# Designing a minibinder against a GIY-YIG nuclease family protein

The target is a GIY-YIG nuclease family protein from Halobacteria.

Target sequence: MSLEWSEPYRLAERLDADPPDTGVYRIWYEEQDSTLAYIGESSNIPSRLYNHEQTFGEQGLFAYAERGDLDASHKRQEIETDLIGAYYIETKQAPLAQFGHTDRVPP

Starting binder sequence: GLSDSDESFKKIAKKLKKLDSFSDKDVLKIAKKISKIIKKIRGKDEIMSFKVGKRTFKVASLKEGVFFLYFIKKDGEERAINLNKYLKYQ

Predicted starting complex, target first:
């Protein structure tokens, strides 16, 4: 799957990133930049990033890939699944907060 | 066993045929291999590979009870299917 990822931004500075409404995103900690914390999809990425800032804190970074062409949630969920699966195959780990640890990861 | 998941494997076969040009024979083989591998690796953080024809597939298990099928399409695109949507038991 080919996605055009944005530059990294801090969750705390998400307004400067001007993220799109619809697409996929990935989150990691600045000090652990080789390990993802979360992969998600949304039709309201700004709202999701606001909530994620509360979870991941000042060290949280994100990048997004716009998919305004995908109005249907199941299509975005397929991309999300592809990203999670590829990440697990490559690293032998799920993103730190992906399953059973939603919205809370100790720093 | 396999009889409990016949409907599940039909759904997986349909998904595979939507994702790439698989023959009916190949999707049946893929479904059988998935079932065997899940029984071996469920409950563990483990990945097992298998081949059908020249194509390589990976079944990934997470100890949280999540399963993925991963493969690369003929055009080089990486794809994963969350198998939990189709499985009757885990």
């Amino acid at each position: 799957m080919s996605l055009e990822w944005s530059e990294p931004y801090r969750l705390a500075e998400r307004l400067d990133a001007d993220p799109p409404d619809t697409g996929v995103y990935r989150i990691w900690y600045e000090e652990q930049d080789s390990t993802l914390a979360y992969i998600g999809e949304s039709s309201n990425i700004p709202s999701r990033l606001y909530n994620h800032e509360q979870t991941f804190g000042e060290q949280g970074l994100f990048a997004y890939a716009e998919r305004g062409d995908l109005d249907a949630s199941h299509k975005r969920q397929e991309i999300e699944t592809d990203l999670i699966g590829a990440y697990y195959i490559e690293t032998k780990q799920a993103p730190l907060a992906q399953f059973g640890h939603t919205d809370r990861v100790p720093p | 066993g396999l009889s409990d998941s016949d409907e599940s494997f039909k759904k997986i076969a349909k998904k595979l045929k939507k994702l790439d040009s698989f023959s009916d024979k190949d999707v049946l083989k893929i479904a059988k291999k998935i079932s065997k591998i899940i029984k071996k690796i469920r409950g563990k953080d483990e990945i097992m590979s298998f081949k059908v024809g020249k194509r390589t597939f990976k079944v990934a298990s997470l100890k949280e009870g999540v399963f993925f099928l991963y493969f690369i399409k003929k055009d080089g695109e990486e794809r994963a299917i969350n198998l939990n949507k189709y499985l009757k038991y885990q």

All structures and binding effects here are computed rather than measured, and they may be mistaken.

## Round 1

Does substituting A60→P + F68→M in the starting binder tend to improve or spoil binding?

It is predicted to spoil it badly, so the starting design remains the incumbent. Binder A60, on strand 2, rests against target Y88, while F68, on strand 3, meets target T81, I84 and F99. The variant has no reliable placement. Proline may disrupt the strand, and methionine may poorly replace a flat ring.

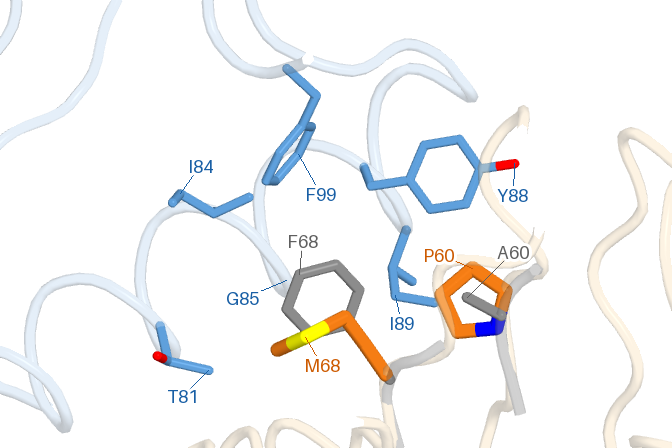
A60→P + F68→M overlaid on the earlier pose, with old side chains gray, new ones orange, and target residues, including T81, I84, Y88 and F99, blue. Here and below, any dashes link polar atoms that lie close in one sampled model; the text counts only contacts that most of the models share.

## Round 2

Quick check on F68→W + E77→N: gain, loss, or wash?

A large predicted loss, with no dependable binding arrangement. Binder E77, on strand 4, touches target M1 and lies near the similarly charged target D82. Asparagine would remove that repulsion, but tryptophan may be too bulky for the space F68 occupies. Either substitution could be responsible.

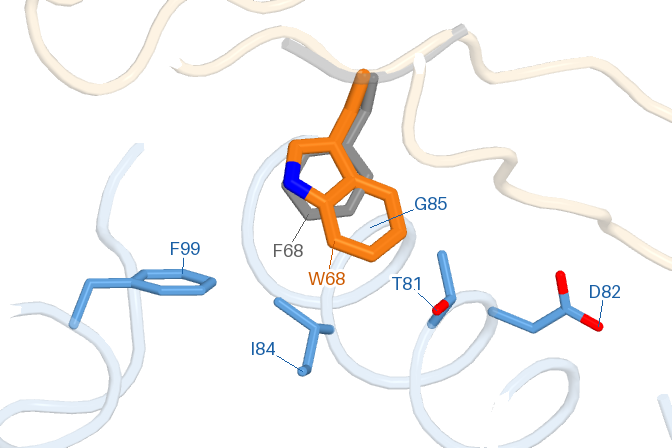
F68→W overlaid on the earlier pose near target T81, I84, G85 and F99.

## Round 3

Suppose someone swaps in D45→N + L62→M + V66→I. Would that be an upgrade for binding?

Yes, a predicted upgrade, and this variant becomes the incumbent. Each substituted position keeps its partners: loop residue 45 grazes target Y88, residue 62 on strand 2 meets target Y88, A94 and F99, and residue 66 on strand 3 leans on target F99. Binder F68, however, trades target T81 and I84 for Y88 and I89. The hydrophobic side chains may now fit together better, though no single substitution can take the credit.

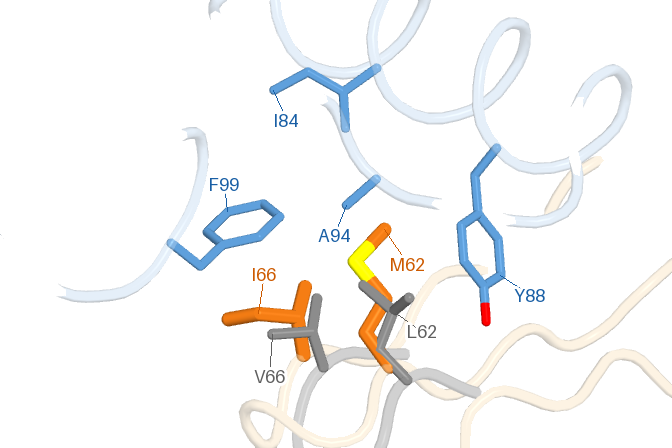
L62→M + V66→I beside target I84, Y88, A94 and F99.

## Round 4

Would the binder bind better or worse after K15→M + I47→K?

Much worse, according to the prediction, which cannot place it reliably. Binder K15, on helix 1, forms a salt bridge with target E78 that methionine cannot make. Binder I47, on strand 1, nestles against target Y88, I89 and K92. Lysine there would bring charge onto a largely nonpolar patch, beside another lysine, which plausibly disfavors binding.

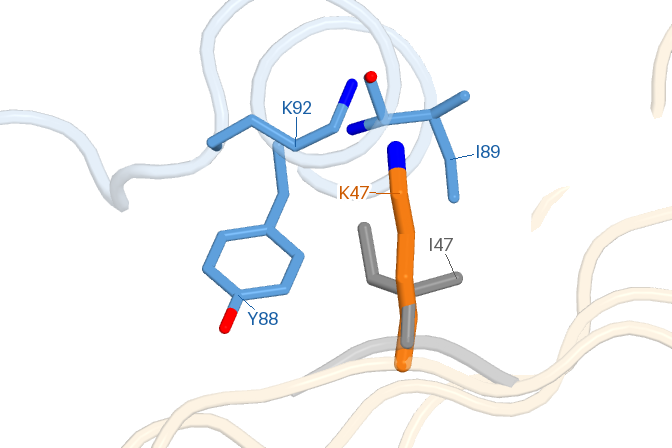
I47→K overlaid on the earlier pose near target Y88, I89 and K92.

## Round 5

Is the E46→L + M62→F variant predicted to be the better binder here?

No, it is predicted to be far worse, and its position on the target is uncertain. Binder E46, on strand 1, hydrogen-bonds to target Y88 through its backbone, which leucine could in principle also do. A rigid ring may fit among target Y88, A94 and F99 less easily than flexible M62, but the two effects are not separated.

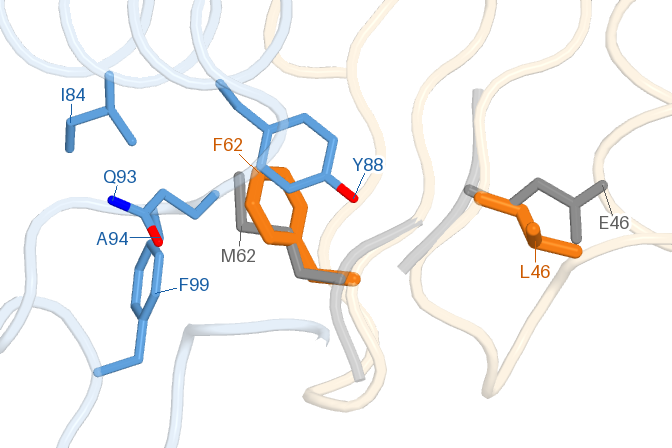
E46→L + M62→F with target I84, Y88, Q93, A94 and F99.

## Round 6

Does K58→W + A80→H tend to improve or spoil binding?

It tends to spoil predicted binding. Binder K58, on strand 2, lies against target I89, whereas tryptophan finds no lasting partner. On strand 4, A80 touches target T81 and makes a backbone hydrogen bond to target D82. Histidine keeps both, adding packing against target D82, G85 and A86 and further hydrogen bonds. Losing the I89 contact may outweigh these additions, or histidine may be costly to bury.

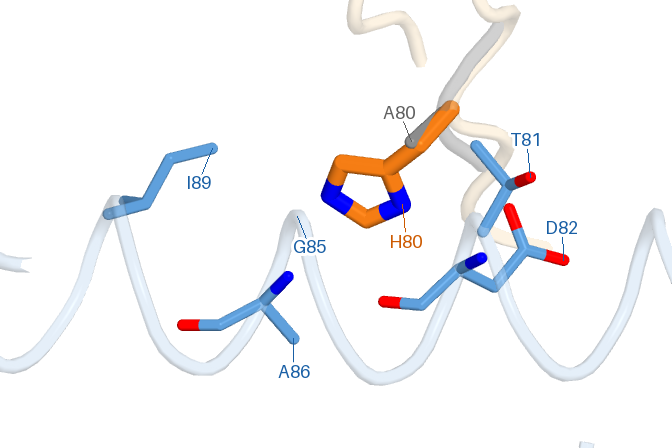
A80→H among target T81, D82, G85 and A86.

## Round 7

Is M62→V + E77→I a gain, a loss, or a wash?

A computed loss. Valine still reaches target Y88, A94 and F99, while isoleucine removes the like charge near target D82 but makes no stable contact. Binder N45 gains a hydrogen bond to target Y88, and K63 meets target F99. However, binder F68 slips from target Y88 and I89 back to T81, suggesting that the incumbent's packing is partly undone.

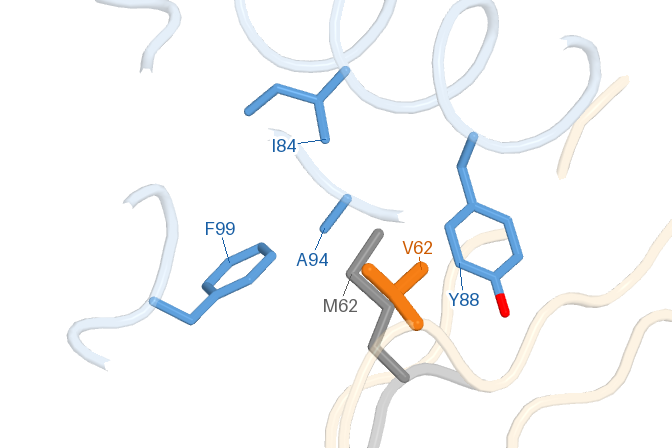
M62→V beside target I84, Y88, A94 and F99.

## Round 8

Suppose the binder carries A60→V + Y70→I + R79→K. Would that be an upgrade?

No, a steep predicted downgrade, without a trustworthy complex. In the incumbent, A60 sits against target Y88, Y70 on strand 3 touches target I89, and R79 on strand 4 forms salt bridges with target E78 and D82. Lysine keeps the charge but may span both acids less well than arginine's broad tip. Valine and isoleucine could also disturb the packing.

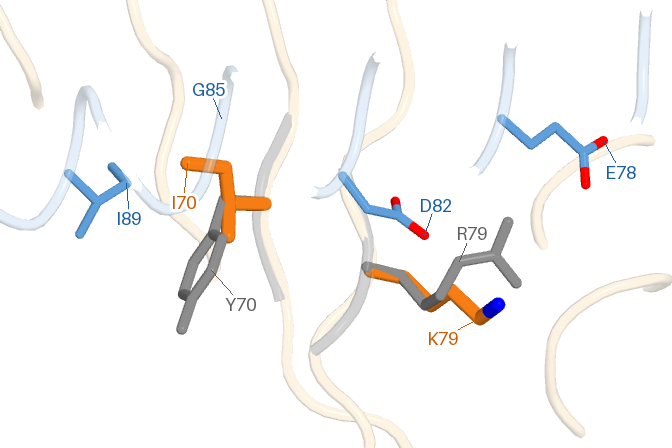
Y70→I + R79→K overlaid on the earlier pose near target E78, D82 and I89.

## Round 9

Would binding be better or worse after E77→Q + R79→M?

Far worse, as modelled, with no convincing placement. Glutamine would remove the binder's negative charge near target D82, but methionine cannot form the salt bridges to target E78 and D82. Losing that attraction probably outweighs any relief from repulsion.

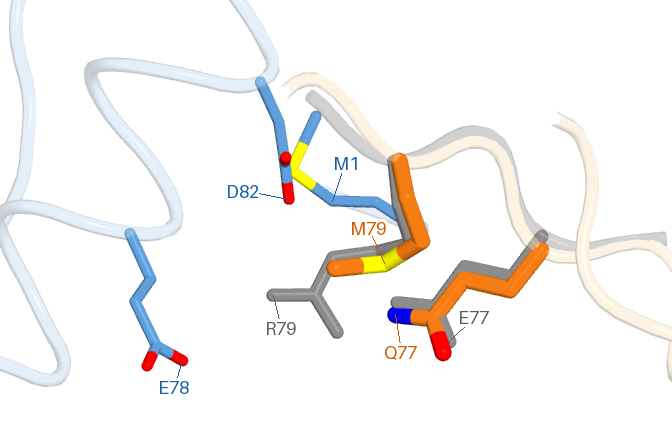
E77→Q + R79→M overlaid on the earlier pose near target M1, E78 and D82.

## Round 10

Is F68→L + R79→T + I81→Y predicted to beat the incumbent?

No, it is predicted to be much worse, and its contacts are uncertain. Leucine replaces the ring lying across target G85, Y88 and I89, while threonine removes the charge facing target E78 and D82. Tyrosine adds bulk on strand 4, where binder I81 only brushes target T81. Any of these could contribute.

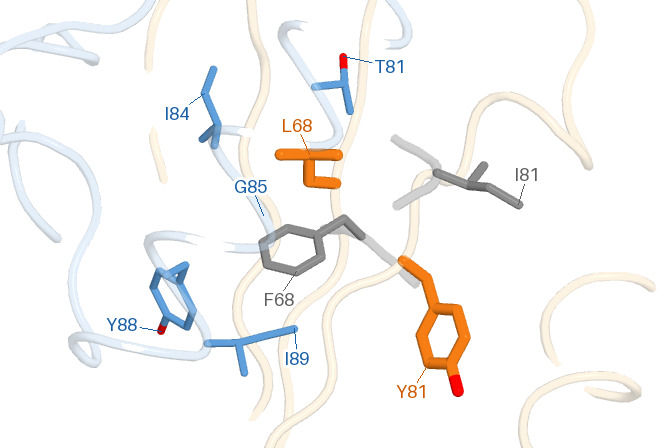
F68→L + I81→Y with target T81, G85, Y88 and I89.

## Round 11

Does E46→M + E77→K tend to help or spoil binding?

It is expected to spoil it. Methionine preserves the backbone hydrogen bond to target Y88. Lysine might seem suited to nearby target D82, yet it merely grazes target M1. Binder F68 again leaves target Y88 and I89, this time for T81 and I84, a rearrangement that may contribute to the decline.

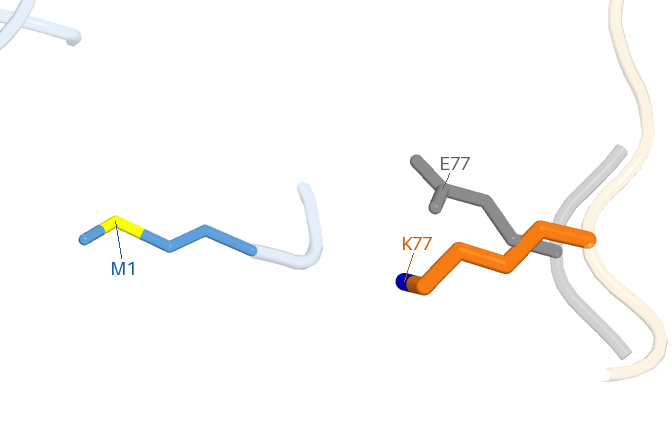
E77→K beside target M1.

## Round 12

Quick check on F68→E + A80→L: gain, loss, or wash?

A heavy predicted loss, leaving the binding mode unresolved. Glutamate would put a charge where F68 covers target G85, Y88 and I89, with no opposite charge among them. Leucine may crowd the close approach that lets binder residue 80 hydrogen-bond to target D82 through its backbone.

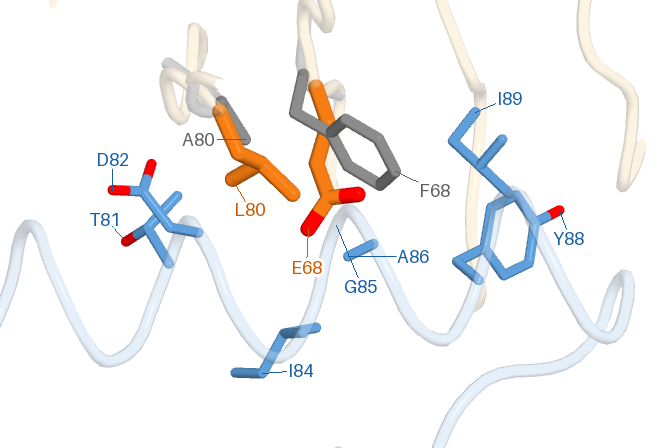
F68→E + A80→L overlaid on the earlier pose near target D82, G85, Y88 and I89.

## Round 13

Suppose someone introduces R42→Y + N82→K. Would that be an upgrade?

Yes, a computed upgrade, and both substitutions join the incumbent. Binder loop residue 42 has no lasting target contact in either form, and residue 82 on strand 4 only skims target T81 before and after. The contacts do not explain the gain.

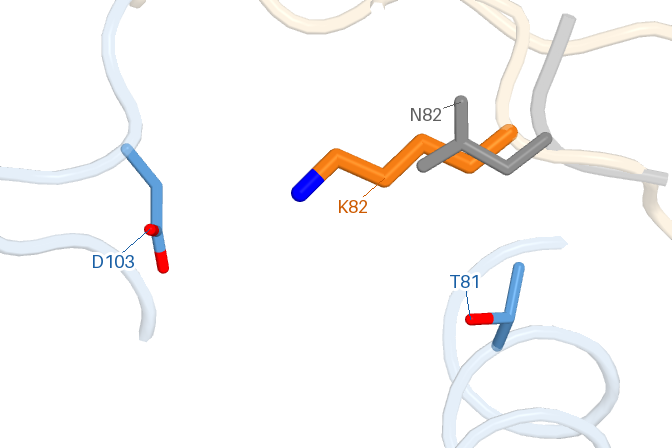
N82→K with target T81 and D103.

## Round 14

Would the binder bind better or worse after S5→D + L19→K?

Better, by prediction, making this the new incumbent. Both positions lie in loops and engage the target neither before nor after. Elsewhere, binder E78 settles against target A86, and binder E77 no longer sits near target D82. Binder K15 loses its salt bridge to target E78, and R79 loses its packing against target D82. The benefit seems indirect, and the K15 bridge appears dispensable.

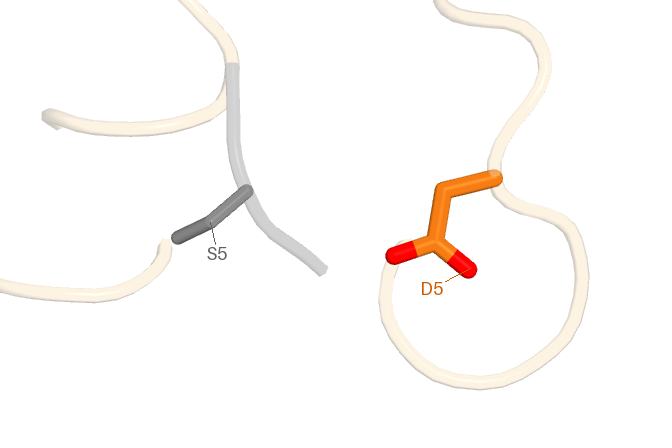
S5→D with the old binder overlaid on the new pose and no target residue close enough to draw.

## Round 15

Is the L28→E + K73→D + E78→Q variant predicted to be the better binder?

No, it is predicted to be far worse. Binder residues 28, on helix 2, and 73, on strand 3, have no consistent target contact in either form, yet the binder shifts position. Its residue 78 leaves target A86 and only brushes target A94, P95 and F99. Binder E77 loses a hydrogen bond to the backbone of target M1, and R79 loses its salt bridge to target E78. The new acids may unsettle the binder's fold or charge balance.

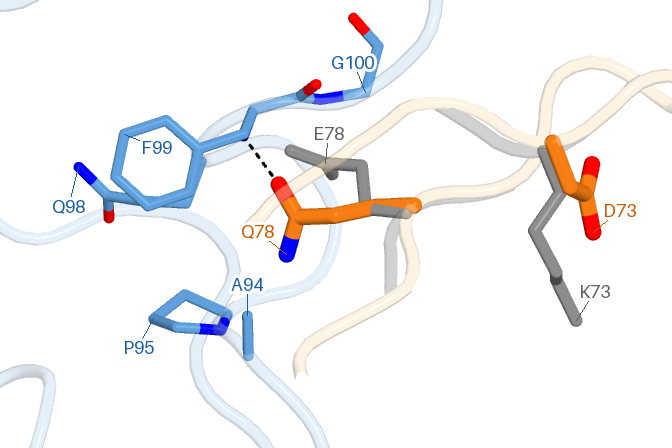
K73→D + E78→Q near target A94, P95 and F99, with the old binder overlaid on the new pose.

## Round 16

Does S61→M + A80→N tend to improve or spoil binding?

It spoils predicted binding severely, and no reliable arrangement emerges. Both original residues make backbone hydrogen bonds, S61 on strand 2 to target Y88 and A80 to target D82. Such bonds need no particular side chain, but larger ones could disturb how closely the strands approach the target.

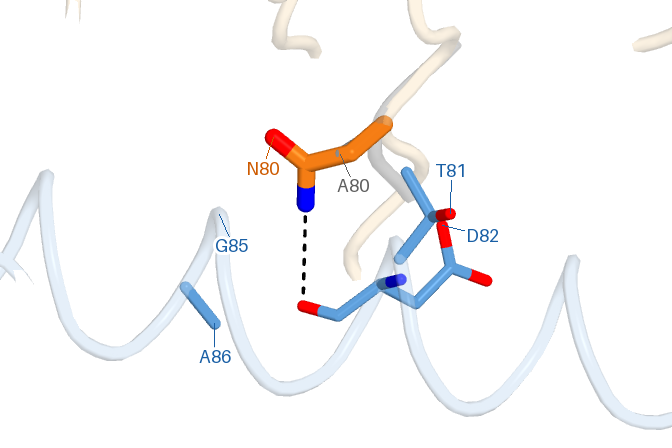
A80→N beside target T81, D82, G85 and A86.

## Round 17

Is E64→M + E77→I + A80→V a gain, a loss, or a wash?

A large modelled loss, with no clear binding position. Binder E64, in a loop, rests on target F99, and E77 now hydrogen-bonds to the backbone of target M1 and S2. An isoleucine side chain cannot make such bonds, and branched valine may fit poorly beside target T81 and D82. Each substitution's share is unknown.

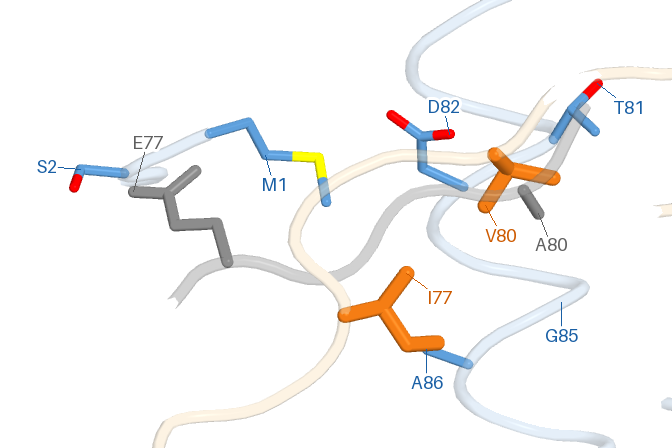
E77→I + A80→V overlaid on the earlier pose near target M1, S2, T81 and D82.

## What this target wants from a binder

The best design is the incumbent from round 14, predicted to bind far better than the start. It carries S5→D + L19→K + R42→Y + D45→N + L62→M + V66→I + N82→K.

Final binder sequence: GLSDDDESFKKIAKKLKKKDSFSDKDVLKIAKKISKIIKKIYGKNEIMSFKVGKRTFKVASMKEGIFFLYFIKKDGEERAIKLNKYLKYQ

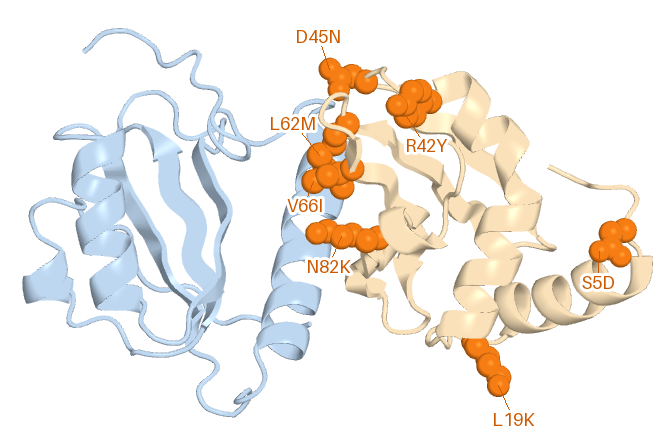
The final complex, with the target pale blue, the binder pale orange, and side chains that differ from the start as orange spheres.

The predictions favor a binder sheet that lays hydrophobic side chains over target I84, G85, Y88, I89 and F99. On the binder, that means aliphatic I47 and I66, small A60, flexible M62, and aromatic F68 and Y70, with K58 also resting on target I89. The better designs place F68 against target Y88 and I89.

Around this patch, they favor arginine at binder position 79, paired with target E78 and D82, and a small alanine at 80. Backbone hydrogen bonds join binder E46 and S61 to target Y88, and A80 to target D82. Binder E77 reaches target M1 and S2, and no variant replacing it comes out ahead.

The predictions argue against adding charge at binder positions 47 or 68, replacing F68 or R79, or enlarging A60 or A80, even when extra contacts result. Gains accompany conservative changes around the hydrophobic patch and substitutions with little direct target contact. Because every round combines substitutions, these preferences for individual positions remain inferences.